Side-chain swaps in a nanobody against a DUF4189 domain-containing protein

The surface this nanobody covers is a stretch of beta strands, with neighbouring helices and loops, on a DUF4189 domain-containing protein from Alphaproteobacteria. All structures here, and all gains, losses and ties, are computed rather than measured.

Target sequence: MTLLVLLASLYVAPNAWAVGAIAIDDQMGDDEPAYGVAVGEDNKRSAKKAALRYCRQNGGSNCRFIVWFETCGAVAVSKDYYGYGYGRTKAKATADALNMCDSNECNIVSAECE

Starting nanobody: QVQLQESGGGLVQAGGSLRLSCAASGRTFSDYSMGWFRKAPGKEREFVAAINGDGSKTYYADSVKGRFAFSRDNAKNTVYLQMNSLKPEDTAVYYCVADDDGDVPNYHERTFLYWGQGTQVTVSS

Computed backbone of the complex, before any changes:
């Protein structure tokens, strides 16, 4: 008895339009940076707008858009510097963000994946 | 949503000049910051220039300062990159870029959401 299973109808392609973004406010004086993260958005503009909105909702009054990403994104800050990264893994995004920030005082503010 | 179309690329001898244009379609052109990036073979994309929404501020990569001039004509929804004293090292595909934030805080490639298809500039020695 040959079992023929039609599995083609169950294959769900990854969301080709899933886009994420990160926005920050690193001008909080002595307070922790505010940040906003969007994931699962239909396009880059939607992701940017959502990240900015979330950053403001989290207390940022001077939020700025930093990065959009397809898979993973990250932002690092210090008092005087910032960096961003993106890539297939959180580790790559994080490493690139820290490298761009380029200070021993840099800390990851946000690192997220779709 | 913005669509960008570059023009004005081509072949030029070292020391020559070219003027690139980028026409933007869509609404609110004067709200958009605009820029240029370039990609040479075997190199990563490199920032060239940016201009804010009303054209009052321009920014240049160190490698092009004093040789390139970036301007915008918001009545025509067009930006221009005047490239003078061209060098073989300027050979690249030049991409027009835009972001819907008229005050660009930085010049990284992920700051700009919209990208044209590019125009080839080739500088022969």
């Amino acid at each position: 008895m040959t079992l023929l299973v039609l599995l083609a109808s169950l294959y769900v392609a990854p969301n080709a339009w899933a886009v994420g973004a990160i926005a920050i406010d690193d001008q909080m004086g002595d307070d922790e940076p505010a940040y906003g993260v969007a994931v699962g958005e239909d396009n880059k503009r939607s992701a940017k707008k959502a990240a900015l909105r979330y950053c403001r909702q989290n207390g940022g009054s001077n939020c700025r858009f930093i990065v959009w990403f397809e898979t993973c994104g990250a932002v690092a800050v210090s008092k005087d510097y910032y960096g961003y990264g993106y890539g297939r893994t959180k580790a790559k995004a994080t490493a690139d963000a820290l490298n761009m920030c380029d200070s021993n005082e840099c800390n990851i503010v946000s690192a997220e994946c779709e | 949503q913005v669509q960008l179309q570059e023009s004005g690329g081509g072949l030029v001898q070292a020391g020559g000049s070219l003027r690139l244009s980028c026409a933007a379609s869509g609404r609110t052109f004067s709200d958009y910051s605009m820029g240029w990036f370039r990609k040479a073979p075997g190199k990563e994309r490199e920032f060239v220039a940016a201009i804010n929404g009303d054209g009052s501020k321009t920014y240049y990569a160190d490698s092009v300062k004093g040789r390139f001039a970036f301007s915008r004509d918001n009545a025509k929804n067009t930006v221009y990159l005047q490239m003078n004293s061209l060098k073989p090292e300027d050979t690249a595909v030049y991409y027009c870029v835009a972001d819907d934030d008229g005050d660009v805080p930085n010049y990284h490639e992920r700051t700009f959401l919209y990208w044209g298809q590019g125009t080839q500039v080739t500088v022969s020695s």

Numbering runs sequentially along each chain, not by an antibody scheme. Each trial alters the parent sequence, meaning the best design so far. At first this is the starting nanobody, which has no reliable placement on the target.

Trial 1. Does H108Q, in the CDR3 loop, give better affinity than the parent sequence has?

Result: No, predicted affinity is about equal. The new Gln108 rests against target Tyr84, but that contact brings no clear advantage, and His108 stays.

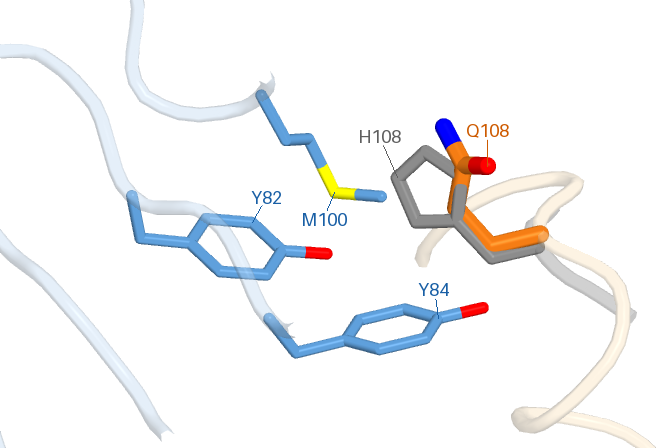
H108Q near target Tyr82, Tyr84 and Met100, with the old side chain gray, the new one orange and target residues blue. These views use one predicted model apiece and draw its polar contacts as dashes; the description keeps to bonds found in a majority of the models.

Trial 2. Would a variant with Y32E in CDR1 and L113F and Y114M in CDR3 bind better or worse than the parent sequence?

Result: Worse, by prediction. The swaps remove two tyrosines, add an acid and enlarge a leucine. Neither design docks convincingly, so contacts cannot explain the decline. The swaps are dropped.

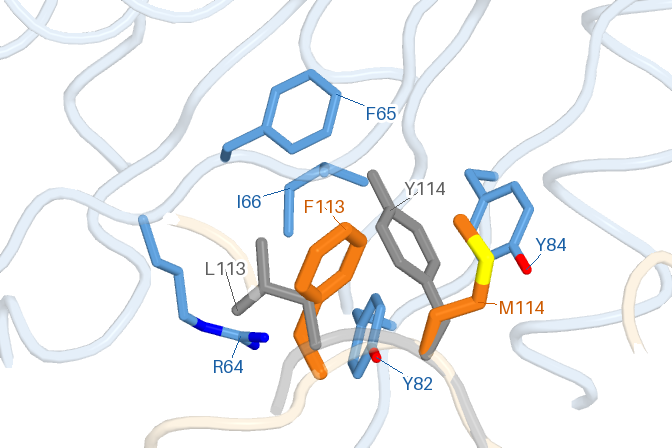
L113F and Y114M near target Arg64, Phe65, Ile66, Tyr82 and Tyr84, with the old binder laid onto the new pose.

Trial 3. Claim: the CDR3 swaps P105E, R110Y and T111G make a better binder. Agree or disagree?

Result: Disagree; it is predicted to bind worse. Losing proline and gaining glycine may loosen the loop, which also becomes more negative, but there is no dependable pose to check either idea against. The parent sequence stands.

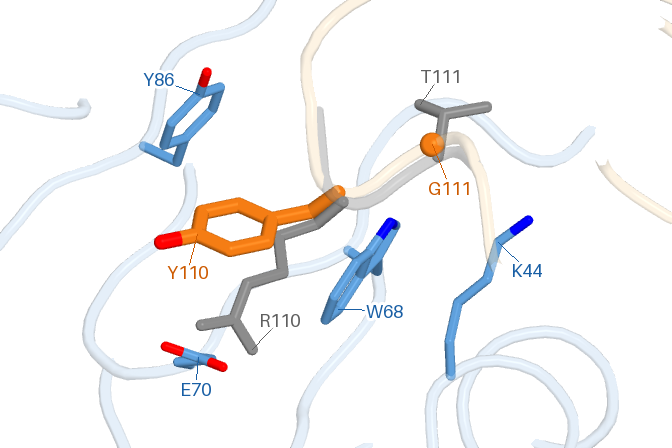
R110Y and T111G near target Lys44, Trp68, Glu70 and Tyr86, with the old binder laid onto the new pose.

Trial 4. Does the L113D variant bind more tightly than the parent sequence?

Result: No, less tightly in the model. Placement remains uncertain, though the cost of trading leucine for a short acid suggests that this CDR3 position prefers a nonpolar side chain. Leu113 stays.

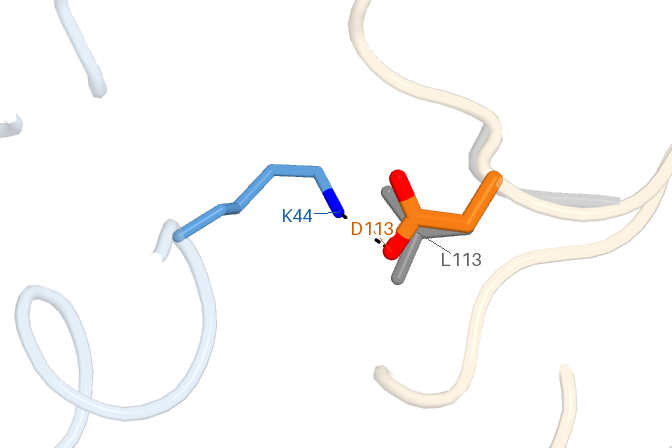
L113D near target Lys44, with the old binder laid onto the new pose.

Trial 5. What is the expected binding outcome of D101N, P105K and N106F in CDR3?

Result: Probably improved binding. The nanobody now has a credible pose, with Phe106 against target Arg64 and Tyr82. Its Asn101 only grazes target Lys48, as its Lys105 does target Gln27. An aromatic ring suits arginine and tyrosine neighbours, but no single swap can take the credit. All three enter the parent sequence.

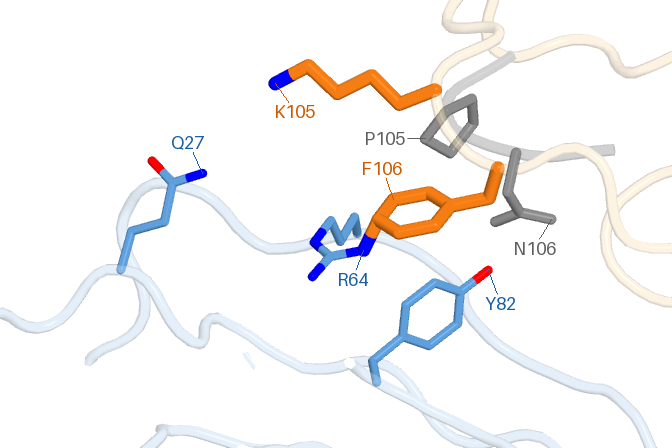
N106F and P105K with target Gln27, Arg64 and Tyr82.

Trial 6. T111S in CDR3: keep or toss, binding-wise?

Result: Toss; predicted binding worsens sharply. Thr111 leans on target Ile66, whereas the serine variant has no settled position. Serine lacks threonine's methyl group, which may support that nonpolar contact in this version of the loop.

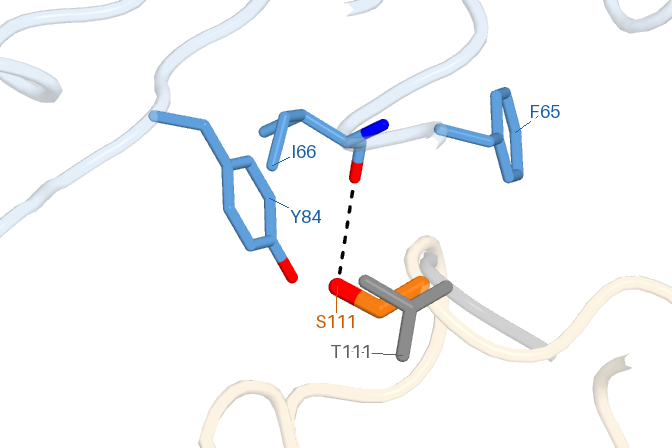
T111S with target Phe65, Ile66 and Tyr84.

Trial 7. Do H108N, T111S and Y114E, all in CDR3, give better affinity than the parent sequence has?

Result: Yes, far better predicted affinity. His108 lies against target Tyr82, Tyr84 and Met100, while its replacement Asn108 hydrogen-bonds to target Tyr86. Ser111 exchanges threonine's packing on target Ile66 for a hydrogen bond to that residue's backbone. Where Tyr114 hardly reaches target Arg45, Glu114 forms a salt bridge with it.

The binder's unchanged Arg110 also leaves target Tyr84, gains a salt bridge with target Glu70, and now bonds to the backbone of target Trp68 through its own backbone. Since T111S alone is harmful, its effect appears to depend on its neighbours, perhaps because the loop settles differently. All three swaps are carried forward.

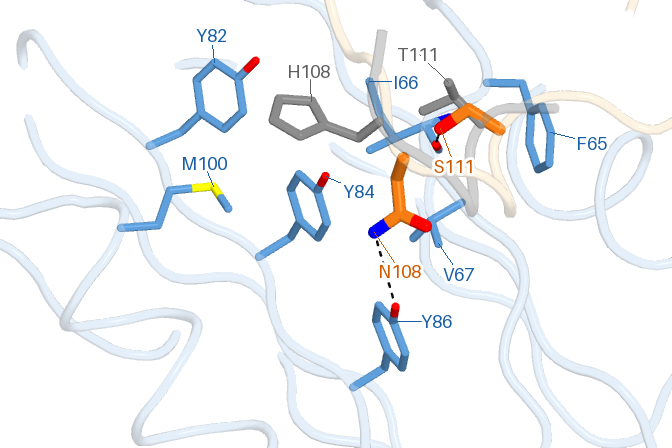
H108N and T111S with target Ile66, Tyr82, Tyr84, Tyr86 and Met100.

Trial 8. Would a variant with F106L, N108M and L113S in CDR3 bind better or worse than the parent sequence?

Result: Far worse, by prediction. In the parent sequence, Phe106 touches target Tyr82, Asn108 bonds to target Tyr86, and Leu113 nestles among target Lys44, Arg45, Phe65 and Trp68. The variant cannot be placed reliably and is discarded. Losing the ring, the amide or the nonpolar bulk at 113 could each contribute.

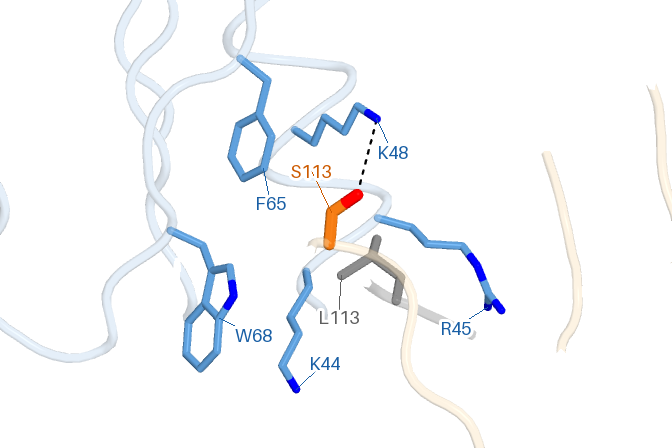
L113S with target Lys44, Arg45, Lys48, Phe65 and Trp68.

Trial 9. Claim: L113F alone makes a better binder. Agree or disagree?

Result: Disagree; modelled binding is much worse. Phe113 keeps leucine's partners and adds target Lys48, but binder Arg110 trades its backbone-to-backbone bond with target Trp68 for a different hydrogen bond to that backbone. The larger ring may nudge the loop out of line, so touching more need not mean fitting better. Leu113 stays.

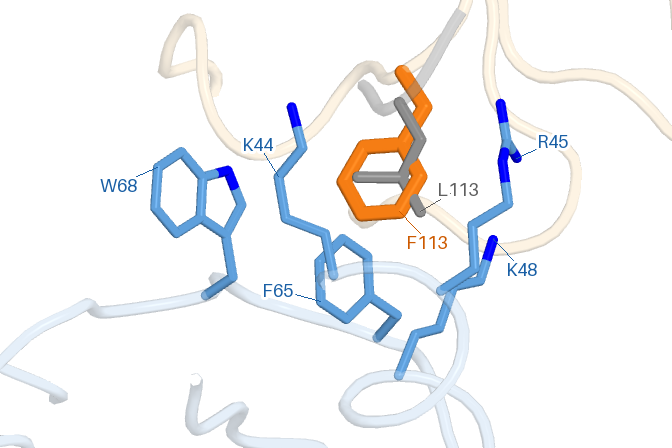
L113F with target Lys44, Arg45, Lys48, Phe65 and Trp68.

Trial 10. Does the CDR3 variant R110L bind more tightly than the parent sequence?

Result: No, far less tightly in the model. Arg110 stretches over target Val67, Trp68 and Tyr86, pairs backbones with Trp68 and forms a salt bridge with Glu70. With leucine, no trustworthy pose emerges. Leucine could still make the backbone bond, so arginine's reach or charged tip probably matters. Arg110 is retained.

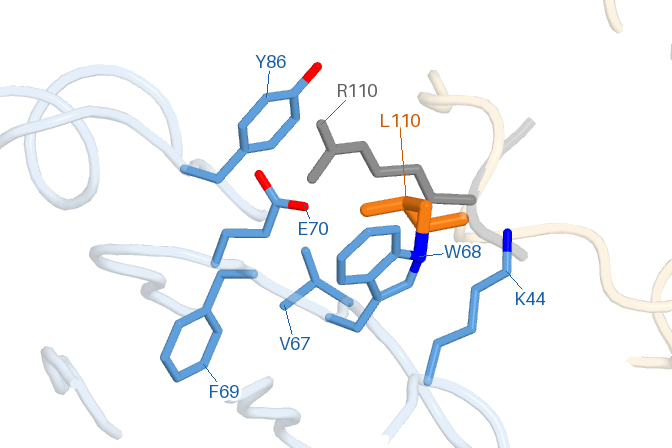
R110L with target Val67, Trp68, Glu70 and Tyr86.

Trial 11. What is the expected binding outcome of D99V, K105Y and L113V in CDR3?

Result: Probably greatly diminished binding. Asp99 forms a salt bridge with target Lys48 and touches target Phe65, while Lys105 pairs with target Asp26. The swaps erase both charges and shorten the well-packed Leu113. Any of these might explain why the pose becomes uncertain, and none is kept.

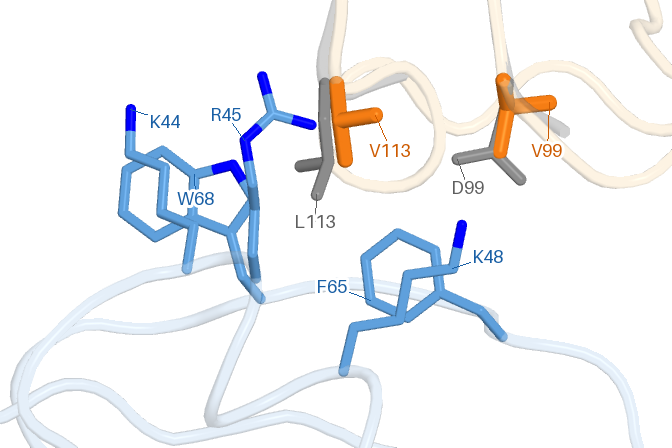
L113V and D99V near target Lys48, Phe65 and Trp68, with the variant laid onto the earlier design's pose.

Trial 12. R110L, S111V and L113W in CDR3: keep or toss?

Result: Toss; computed binding falls steeply. The variant lacks a dependable pose. Valine has no hydroxyl to offer the backbone of target Ile66, and tryptophan may crowd leucine's site beside target Phe65. R110L is already very damaging alone, however, so the cost of the other two is unknown.

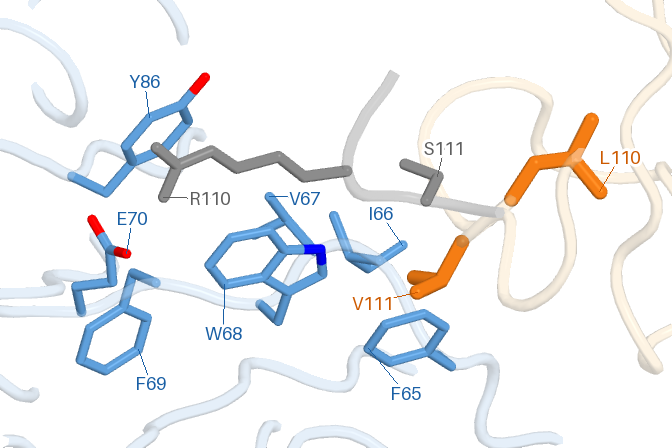
R110L and S111V near target Ile66, Trp68, Glu70 and Tyr86, with the variant laid onto the earlier design's pose.

Trial 13. Do the CDR3 swaps D99L, D103Y and R110T give better affinity than the parent sequence has?

Result: No, far poorer predicted affinity. Asp103 only brushes target Arg64, but Asp99 and Arg110 hold salt bridges to target Lys48 and Glu70, which leucine and threonine cannot make. Those losses plausibly help unsettle the docking. The parent sequence is unchanged.

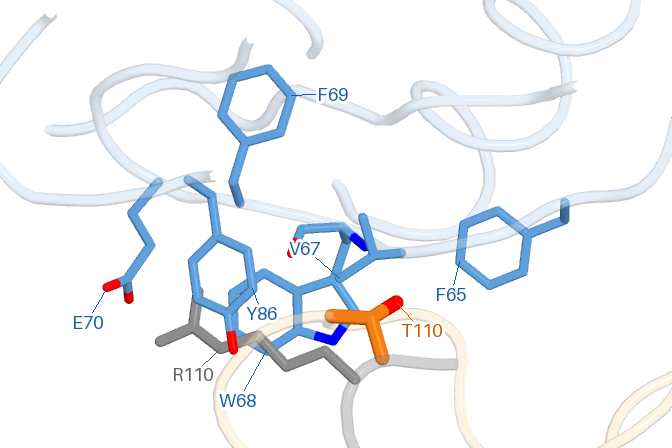
R110T near target Val67, Trp68, Glu70 and Tyr86, with the variant laid onto the earlier design's pose.

Trial 14. Would the L113Y variant bind better or worse than the parent sequence?

Result: Much worse, by prediction. Leu113 fits between the target's helix residues Lys44 and Arg45 and its strand residues Phe65 and Trp68, whereas the tyrosine variant finds no convincing placement. Together with L113F, this suggests that an aromatic ring is too large or rigid here. Leucine stays.

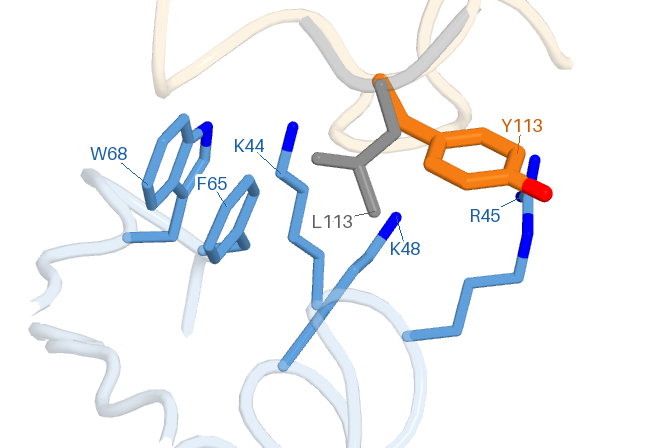
L113Y near target Lys44, Arg45, Phe65 and Trp68, with the variant laid onto the earlier design's pose.

Trial 15. Claim: M34V, in CDR1, makes a better binder. Agree or disagree?

Result: Agree, it is predicted to bind better. Neither Met34 nor Val34 touches the target consistently, so direct contacts do not explain the gain. This position usually points into the nanobody's core, where a compact valine might alter how the loops are supported. M34V joins the parent sequence.

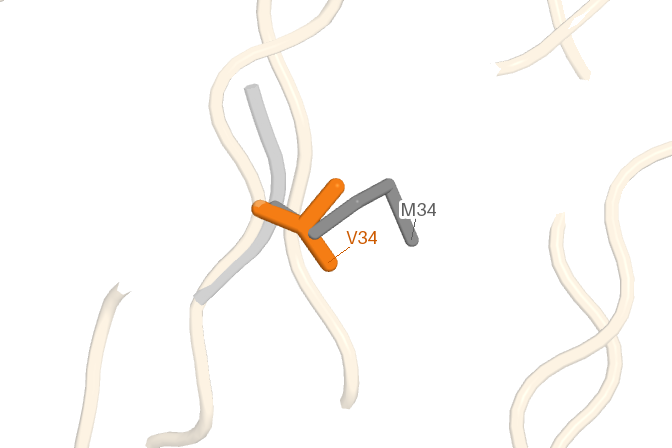
M34V, with no target residue close enough to be drawn.

Trial 16. Does a variant with D100Y, F106Y and L113S in CDR3 bind more tightly than the parent sequence?

Result: No, much less tightly in the model. In the updated parent sequence, Asp100 forms a salt bridge with target Lys48, Phe106 rests on target Tyr84, and Leu113 meets target Lys44, Arg45, Lys48 and Phe65. The variant has no clear pose and is dropped. The lost charge and shrunken side chain are likely causes, although the added hydroxyl at 106 is not tested separately.

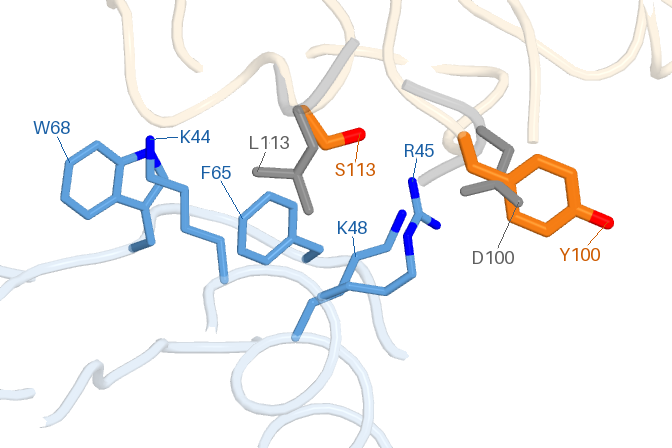
D100Y and L113S near target Lys44, Arg45, Lys48 and Phe65, with the variant laid onto the earlier design's pose.

Trial 17. What is the expected binding outcome of N101M, G102D and L113Q in CDR3?

Result: Probably much weaker binding. Asn101 touches target Leu52 and pairs backbones with target Phe65, while the backbone of Gly102 bonds to target Arg64. After the swaps, the placement is unreliable. Replacing glycine may restrict the loop's shape, and glutamine puts a polar amide where leucine packs. None is adopted.

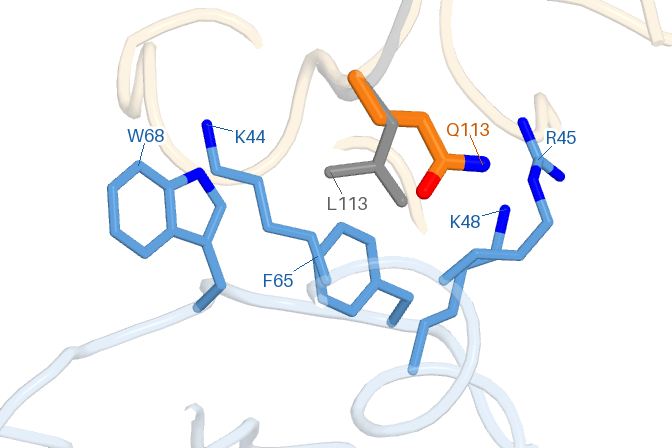
L113Q near target Lys44, Arg45, Lys48 and Phe65, with the variant laid onto the earlier design's pose.

Trial 18. D99L, D100L and L113G in CDR3: keep or toss?

Result: Toss; predicted binding worsens greatly. Both aspartates pair with target Lys48, a charge that leucines cannot balance, and glycine leaves no side chain to fill Leu113's place against the target's helix and Phe65. These losses together may explain why the variant does not dock convincingly.

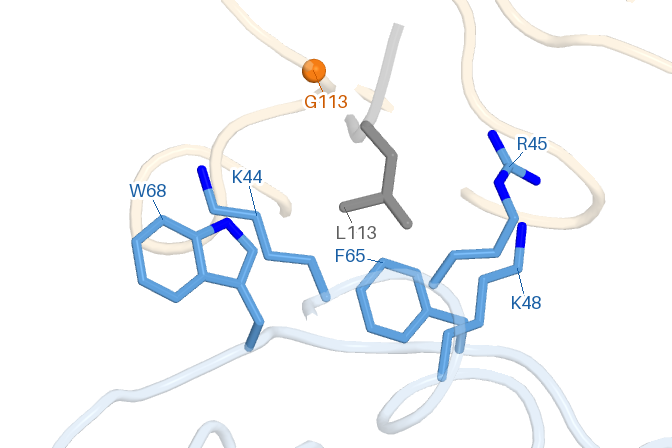
L113G near target Lys44, Arg45, Lys48 and Phe65, with the variant laid onto the earlier design's pose.

The best design overall comes from trial 15 and carries M34V, D101N, P105K, N106F, H108N, T111S and Y114E. It is predicted to bind far better than the starting nanobody, with a confidently modelled interface.

Final sequence: QVQLQESGGGLVQAGGSLRLSCAASGRTFSDYSVGWFRKAPGKEREFVAAINGDGSKTYYADSVKGRFAFSRDNAKNTVYLQMNSLKPEDTAVYYCVADDNGDVKFYNERSFLEWGQGTQVTVSS

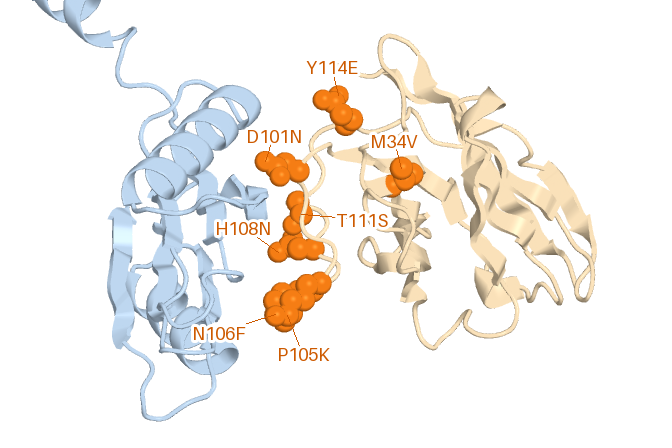
The whole final complex, with the target pale blue, the binder pale orange and side chains that differ from the start as orange spheres.

The predictions favor a binder whose CDR3 follows the target's strand and presents acids to its basic helix. Binder Asp99 and Asp100 pair with target Lys48, and binder Glu114 with target Arg45. Along the strand, binder Asn101 and Asp103 make backbone bonds to target Phe65, Gly102 bonds to target Arg64, and Ser111 to the backbone of target Ile66. That serine is favored only in company with Asn108 and Glu114.

For packing, the models favor a medium-sized aliphatic leucine at binder position 113 and a long arginine at 110, lying across target Val67, Trp68 and Tyr86. The binder's Phe106 supplies a ring against target Tyr84, though its own contribution is never isolated, and its Val34 appears to help indirectly. The predictions argue against aromatic or acidic residues at 113 and against leucine at 110. On the weaker evidence of combined swaps, they also discourage small or polar residues at 113 and removal of the acids at 99 and 100.